Nanobody design against a Bacillus nucleoside 2-deoxyribosyltransferase

The binder covers a mostly helical surface of this Bacillus nucleoside 2-deoxyribosyltransferase: a helix near the C terminus, the loop leading into it, the tail that follows it and the end of a helix near the N terminus. Every structure here is computed, and each reported effect comes from assessing a modelled interface, with nothing measured.

Target sequence: MKFYIASSFQNRDLVRVATFLFSQNDFIQAYDWTMNEKAATFEELRYIGEEAKQGIMDADFVVMILPAGKGSHLELGMAMALNKRIYLYSPDEDIYHMDKTITYYFLPELRPFVGQLADFISFVIKCENNNVVLH

Starting nanobody: QVQLQESGGGLVQAGGSLRLSCAASGSISNFNLLDWDRQAPGKQRELVATISSKGNTLYADSVKGRFTISRDNAKNTVYLQMNSLKPEDTAVYYCNAIKLTIDEPATDYWGQGTQVTVSS

This is the structural model for those sequences.
């Protein structure tokens, strides 16, 4: 099973922890964007975009760690359109404030898992081992 | 190391209710997830309900609104309240506990299962 993790660069350390835990449980990362350095040219930006797009296309499931930026929400849209299994995580309910929330968090199938990251990772591992996503 | 034992299964008419219990031989507060899975004859085992260490609950679409998972850490027990039972809920129900650790793959523990039979 291949996975792709969408998040902001500010969550880089959390993404790396999640990646490590998924890899310990025999999941394969489709694309590790946390290893990128700051792009200095438009060609580097295009390459990063191509790798991210391909990573989402190759993934069996997509994980999104909230809060996240516009780029990550674009990736959420791509995952939805490709009918990927999608798991959203937030450490708290701040994402539901009317100033920050989006309509998609209120769809049952896209409702974020709120709580501890380790519980969320365990939940994703359980769901993928059973080939089912709970809501 | 930890042992799980389910109880509370049986025969019930459609529309009826049952409450399953899962007793653990040790503390359940150490687990990241506590789950109920089920397996009907000739089908694959399916995840039915899960409860996290902080009490967040998630359900399969087929049972949402009818089943409720809960936990009692003081009694080291997990429950599944099953209401409005249907013949398609007929299965062996298993308790499962998952612990995520940093230095090895996630460890899970399974009970032996309890039969639930829903007659029409």
């Amino acid at each position: 099973m291949k996975f792709y993790i969408a998040s902001s660069f500010q969550n880089r350390d959390l993404v790396r922890v999640a990646t490590f835990l998924f890899s310990q449980n025999d999941f394969i990362q489709a694309y590790d964007w946390t290893m990128n350095e700051k792009a200095a040219t438009f060609e580097e930006l295009r390459y990063i975009g191509e790798e991210a797009k391909q990573g989402i296309m190759d993934a069996d499931f997509v994980v999104m760690i909230l809060p996240a930026g516009k780029g990550s929400h674009l990736e959420l849209g791509m995952a939805m359109a490709l009918n990927k299994r999608i798991y959203l995580y937030s450490p708290d309910e701040d994402i539901y404030h009317m100033d920050k929330t989006i309509t998609y968090y209120f769809l049952p199938e896209l409702r974020p898992f709120v709580g501890q990251l380790a519980d969320f990772i365990s939940f994703v591992i359980k769901c993928e081992n059973n080939n089912v996503v709970l809501h | 190391q930890v042992q799980l034992q389910e109880s509370g299964g049986g025969l019930v008419q459609a529309g009826g209710s049952l409450r399953l219990s899962c007793a653990a031989s040790g503390s359940i507060s150490n687990f990241n997830l506590l789950d109920w899975d089920r397996q009907a004859p000739g089908k694959q085992r399916e995840l039915v309900a899960t409860i996290s260490s902080k009490g967040n609950t998630l359900y399969a679409d087929s049972v949402k609104g009818r089943f409720t998972i809960s936990r009692d850490n003081a009694k080291n027990t997990v429950y599944l309240q099953m209401n409005s039972l249907k013949p398609e809920d007929t299965a062996v129900y298993y308790c499962n506990a998952i612990k995520l650790t940093i230095d090895e793959p996630a460890t899970d523990y399974w009970g032996q299962g309890t039969q639930v039979t829903v007659s029409s």

Residues are numbered sequentially along each chain, without an antibody numbering scheme. In the starting model, the binder's CDR1 and CDR2 meet target Asp119 and Phe123, while its CDR3 reaches across to target Leu21 and Asn25. Binder Asp35, Asp37 and Asn96 gather around target Lys126. Each variant is made from the current lead, the best design up to that point, and compared with it.

Variant 1. The CDR2 replacement p.Asn56Ile is a predicted regression from the starting design. Binder Asn56 hydrogen bonds to the backbone of target Val114, whereas isoleucine has no polar side-chain group and only grazes Val114 and Gly115. Elsewhere, binder Ser52 gains a hydrogen bond to target Asp119 and binder Thr50 loses contact with target Phe123. The likely cost is a hydrogen bond given up with little packing in return. The starting design remains the lead.

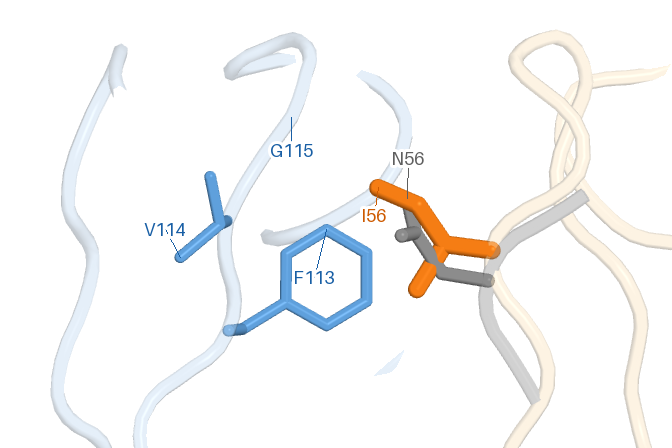
Close-up of p.Asn56Ile, with the old side chain in gray, the new one in orange and target Phe113, Val114 and Gly115 in blue. In every panel, a dashed line is a polar contact in that particular model; only those that persist from model to model count as bonds in the text.

Variant 2. Computed against the current lead, p.Pro105Lys in CDR3 is positive for binding. The proline merely brushes target Gln24 and Asn25. Lysine lies against Asn25 and forms a salt bridge with target Asp26, so the gain plausibly comes from a long, positively charged side chain reaching an unused acidic partner. This variant becomes the lead.

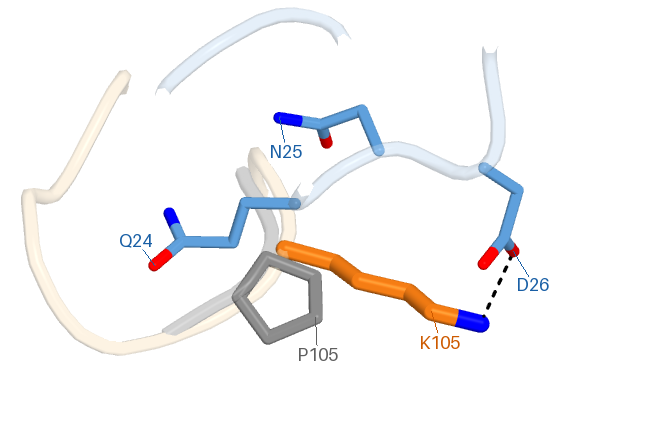
Close-up of p.Pro105Lys with target Gln24, Asn25 and Asp26.

Variant 3. Binding after p.Asn96Tyr in CDR3 is predicted to be far weaker. Binder Asn96 hydrogen bonds to target Lys126, but with tyrosine the complex has no reliable modelled arrangement, so no new contacts can be described. One inference is that the large ring does not fit among the short polar groups surrounding the lysine. Asn96 stays.

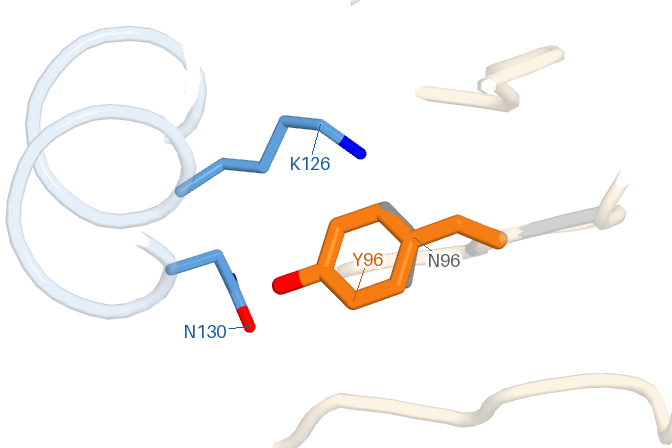
Close-up of p.Asn96Tyr laid onto the earlier design's pose, with target Lys126 and Asn130.

Variant 4. For p.Lys105Ser, the prediction is a step back from the current lead. Serine hydrogen bonds to the backbone of target Gln24, but gives up the lysine's contact with Asn25 and its salt bridge to Asp26. In this design, one short polar contact apparently does not make up for the two lost. Lys105 is kept.

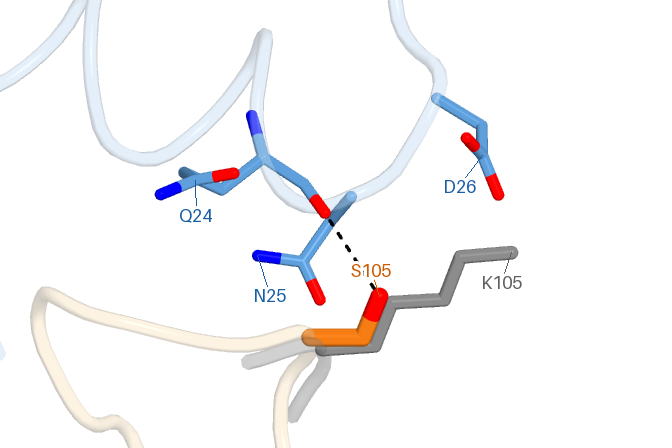
Close-up of p.Lys105Ser with target Gln24, Asn25 and Asp26.

Variant 5. The computed outcome of p.Thr101Val in CDR3 is essentially flat for binding. Both threonine and valine hydrogen bond to target Gln24 through their own backbone. Exchanging a hydroxyl for a methyl leaves that bond intact, which probably explains the tolerance. The lead keeps Thr101.

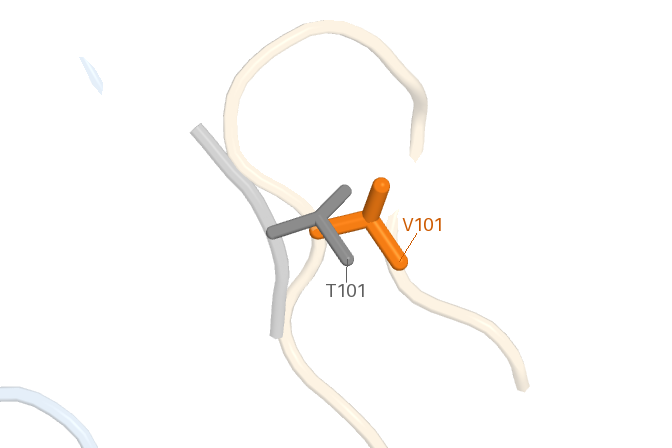
Close-up of p.Thr101Val, with no target residue close enough to be drawn.

Variant 6. With p.Ile102Ser in CDR3, predicted binding is weaker. The backbone of binder Ile102 hydrogen bonds to target Gln24, while serine makes no consistent contact with the target. Binder Asn32 gains contact with target Ala118, and binder Asp35 no longer rests against target Lys126. Since the bond lost at 102 is a main-chain one, the much smaller side chain may act indirectly by changing how the loop sits. Ile102 stays.

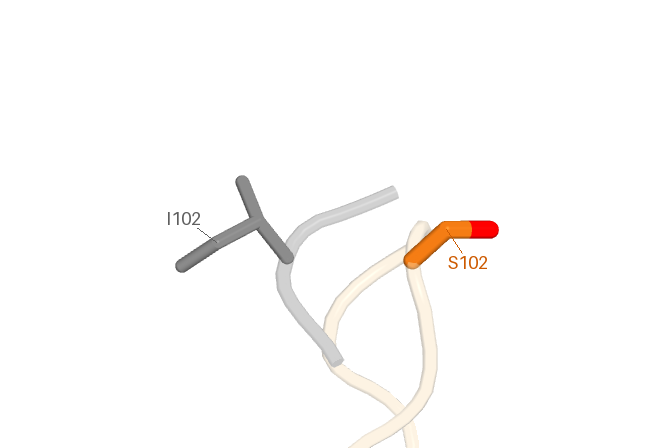
Close-up of p.Ile102Ser, with the old binder laid onto the new pose and no target residue close enough to be drawn.

Variant 7. The CDR2 replacement p.Lys54Asn brings no real predicted change from the current lead. Binder Lys54 leans on target Gln116, whereas the shorter asparagine only skims target Gly115 and Asp119. The Gln116 contact therefore seems to contribute little. The replacement is not carried forward.

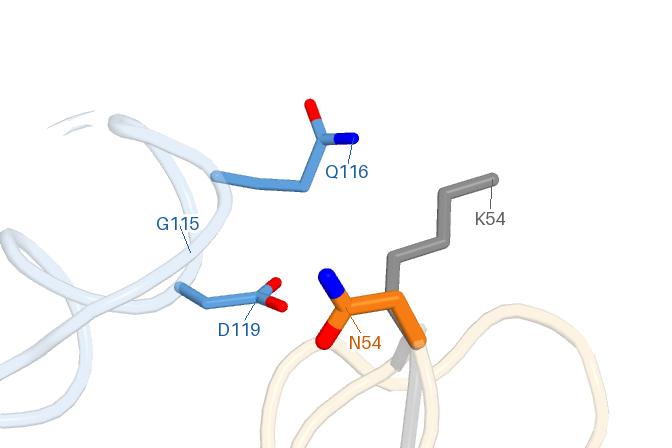
Close-up of p.Lys54Asn with target Gly115, Gln116 and Asp119.

Variant 8. Set against the current lead, p.Ala106Leu in CDR3 is computed to favor binding. Binder Ala106 makes a backbone hydrogen bond to target Asn25 and touches target Ile125. Leucine keeps both and extends to target Ser122, probably covering more of the helix with its larger nonpolar side chain.

Other contacts shift too. Binder Asn32 gains target Ala118, and framework Leu47 gains target Asn130 and Val132, while binder Asp35 and Lys105 lose their packing against target Lys126 and Asn25, respectively. The new lead carries Lys105 and Leu106.

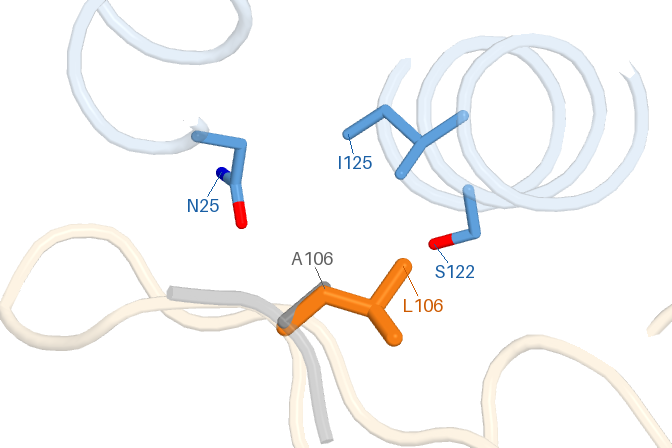
Close-up of p.Ala106Leu with target Asn25, Ser122 and Ile125.

Variant 9. Binding after p.Asn56Leu in CDR2 together with p.Asp108Glu in CDR3 is predicted to be stronger. Binder Leu56 trades the hydrogen bond to target Val114 for nonpolar contact with the ring of target Phe113, which isoleucine did not achieve in variant 1. Binder Asp108 has no lasting target contact, but glutamate, one methylene longer, forms a salt bridge with target Lys126. The backbones of binder Thr101 and Glu104 also gain hydrogen bonds to target Gln24.

Both replacements make chemical sense, but neither is tested alone, so the credit cannot be divided. Both join the lead.

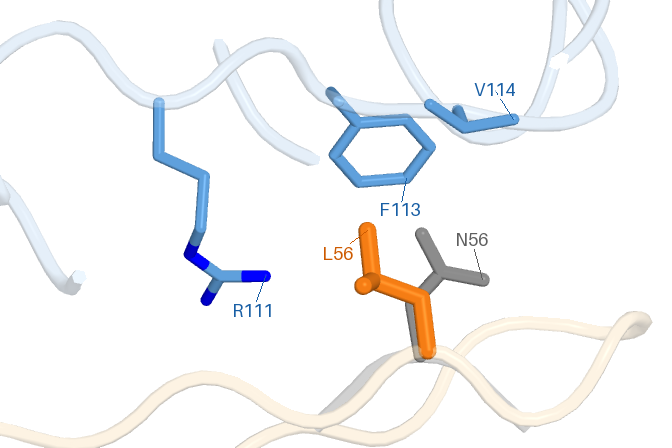
Close-up of p.Asn56Leu with target Arg111, Phe113 and Val114.

Variant 10. The replacement p.Ile102Leu is predicted to be level with the current lead. By now, binder Ile102 rests against target Phe20. Leucine keeps that contact and adds one with target Leu21, plus a backbone hydrogen bond to target Gln24. The contacts do not explain why these additions bring no gain. Ile102 is retained.

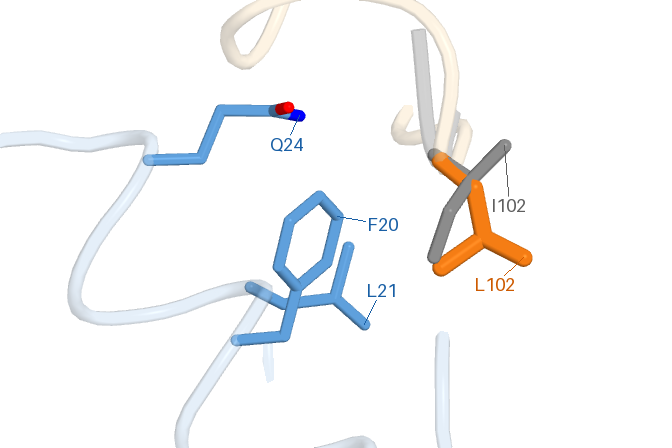
Close-up of p.Ile102Leu with target Phe20, Leu21 and Gln24.

Variant 11. The computed outcome of p.Leu100Glu with p.Leu106Tyr, both in CDR3, is strongly negative for binding. In the lead, binder Leu100 covers target Leu21, Ile121 and Ile125, and binder Leu106 adjoins it on Ser122 and Ile125 while hydrogen bonding to Asn25 through its backbone. The variant cannot be placed on the target with confidence. Burying a carboxylate in this hydrophobic patch would be costly, and tyrosine may be too bulky, but either or both could be responsible. The two leucines stay.

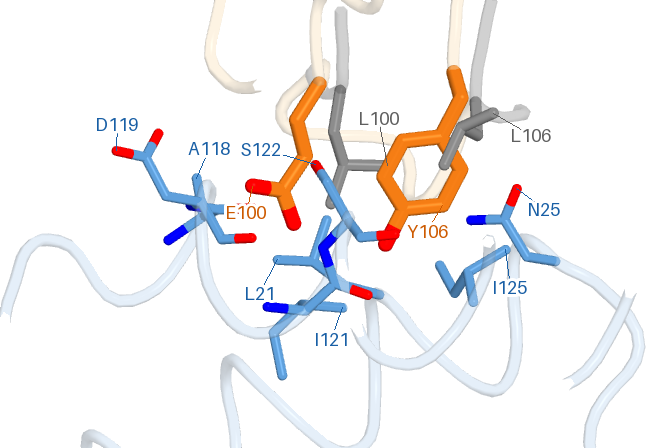
Close-up of p.Leu100Glu and p.Leu106Tyr laid onto the earlier design's pose, with target Leu21, Asn25, Ala118, Asp119, Ile121, Ser122 and Ile125.

Variant 12. After p.Leu56Met with p.Lys105Ser, expected binding is about the same. Methionine preserves the leucine's contact with target Phe113. Serine again exchanges the salt bridge to target Asp26 for a hydrogen bond to the backbone of target Gln24.

The same serine was unfavorable in variant 4. It may cost less here because Lys105 has already lost its contact with target Asn25, or methionine may offset a loss; the pair cannot distinguish these possibilities. Neither replacement is adopted.

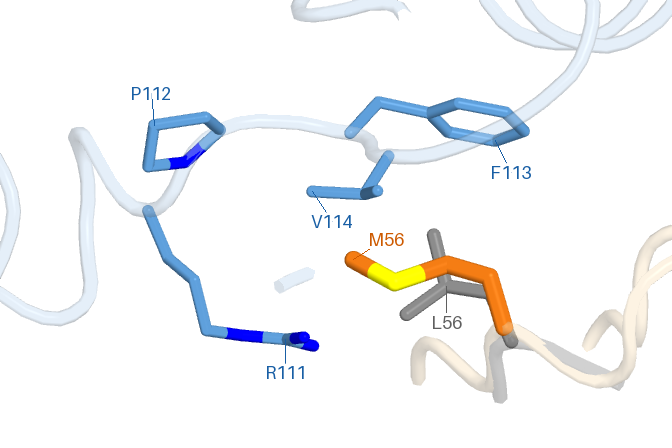
Close-up of p.Leu56Met with target Arg111, Pro112, Phe113 and Val114.

Variant 13. For p.Ile102Gln, the model shows no clear change from the current lead. Glutamine gives up the isoleucine's packing against target Phe20 and makes only glancing contact with Phe20, Leu21 and Gln24. Close hydrophobic contact thus appears dispensable here. Considering serine and leucine as well, side-chain size may matter more than polarity, although serine was tried in an earlier lead. Ile102 stays.

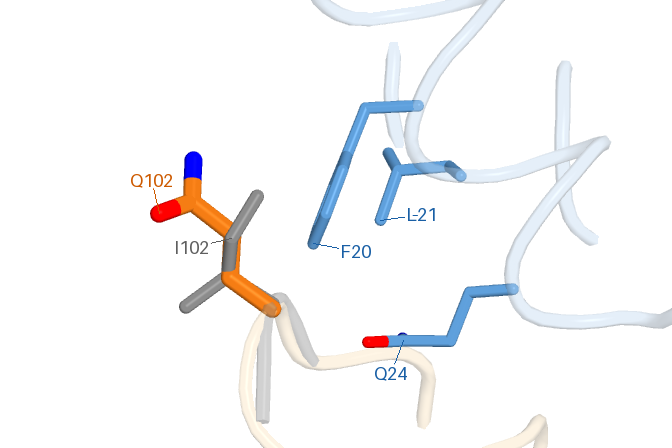
Close-up of p.Ile102Gln with target Phe20, Leu21 and Gln24.

Variant 14. Compared with the current lead, p.Thr50Tyr in CDR2 is computed to be very unfavorable for binding. Binder Thr50 fits against target Phe123 and Leu134, and tyrosine keeps only Phe123. Binder Ser52 also loses contact with target Phe113, and the main-chain hydrogen bond between binder Tyr59 and target His135 disappears. These losses suggest that the ring is too large for the space and pushes CDR2 away from the target's loop and tail. Thr50 is kept.

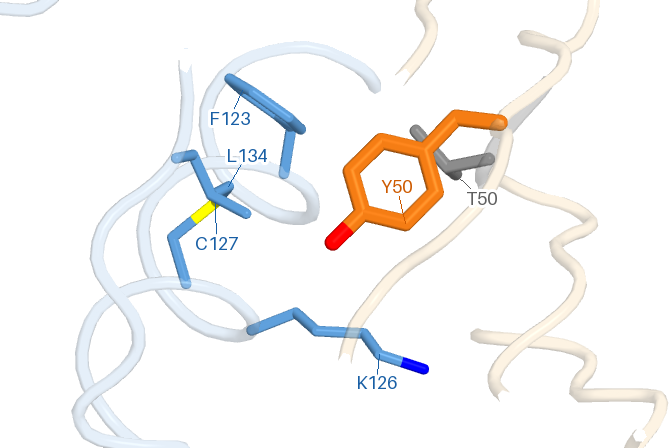
Close-up of p.Thr50Tyr with target Phe123, Lys126, Cys127 and Leu134.

Variant 15. Predicted binding after p.Lys105His is about unchanged. Histidine replaces the salt bridge to target Asp26 with a hydrogen bond to the same residue and adds another to the backbone of target Gln24. Binder Leu100 gains contact with target Ala118, while binder Thr101 and Glu104 lose their backbone bonds to Gln24. Gains and losses seem to balance, suggesting that a salt bridge is not essential at this position. The lead keeps Lys105.

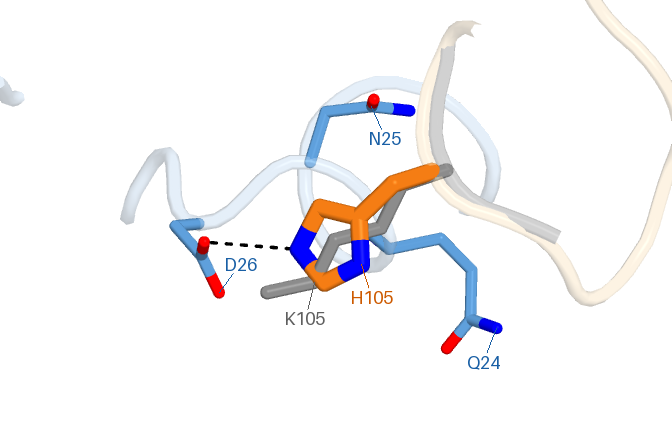
Close-up of p.Lys105His with target Gln24, Asn25 and Asp26.

Variant 16. The CDR2 replacement p.Leu58Met is predicted to match the current lead. Binder Leu58 nestles among target Phe113, Phe123, Leu134 and His135. Methionine retains all of these and also reaches target Arg111. Either flexible nonpolar side chain appears to fill the site adequately, and Leu58 stays.

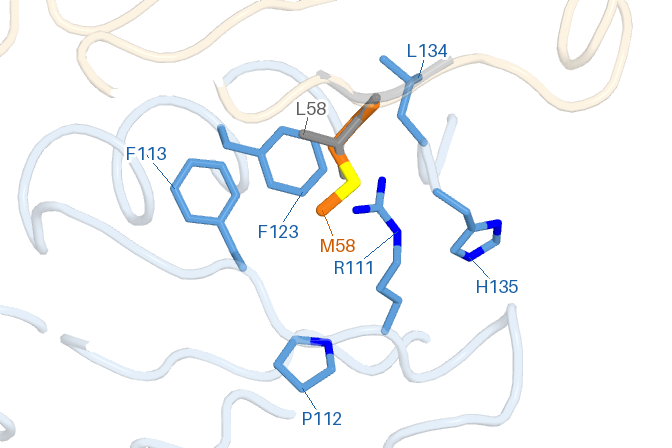
Close-up of p.Leu58Met with target Arg111, Pro112, Phe113, Phe123, Leu134 and His135.

The best design overall is variant 9, which differs from the start by p.Asn56Leu, p.Pro105Lys, p.Ala106Leu and p.Asp108Glu. It is predicted to bind far better than the starting nanobody, and its interface is modelled with confidence.

Final nanobody: QVQLQESGGGLVQAGGSLRLSCAASGSISNFNLLDWDRQAPGKQRELVATISSKGLTLYADSVKGRFTISRDNAKNTVYLQMNSLKPEDTAVYYCNAIKLTIDEKLTEYWGQGTQVTVSS

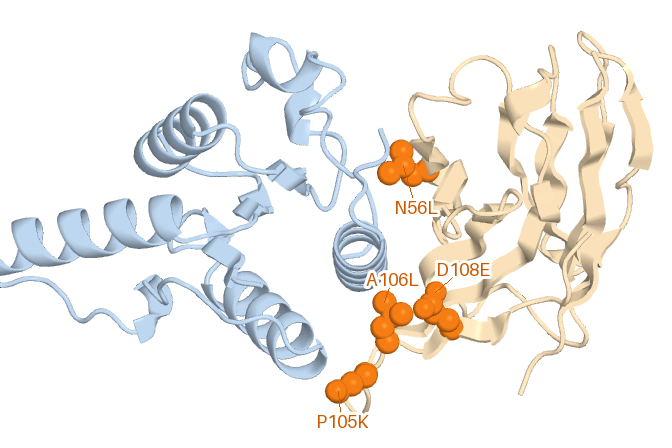
The whole final complex, with the target in pale blue, the binder in pale orange and the side chains that differ from the start as orange spheres.

On this target, the predictions favor nonpolar cover for two patches. Binder Leu100 and Leu106 cover the one formed by target Leu21, Ile121, Ser122 and Ile125. Binder Leu33, Thr50, Leu56 and Leu58 share the one formed by target Phe113, Phe123 and Leu134. Position 50 appears to need a compact side chain, while methionine is tolerated at 58 and, alongside another replacement, at 56.

The favored design also surrounds target Lys126 with acidic and small polar groups: binder Asp35, Asp37, Asn96 and Glu108. Binder Asn32 and Ser53 hydrogen bond to target Asp119, although these two, like Leu33, Asp35 and Asp37, are never varied. Near target Asp26, the predictions favor lysine or histidine at binder position 105, with serine depending on context. Positions 54 and 101 tolerate the replacements tried, and 102 accepts leucine or glutamine.

The predictions argue most strongly against tyrosine at binder position 50 or 96, and against glutamate at 100 combined with tyrosine at 106. They also disfavor isoleucine at 56 and serine at 102.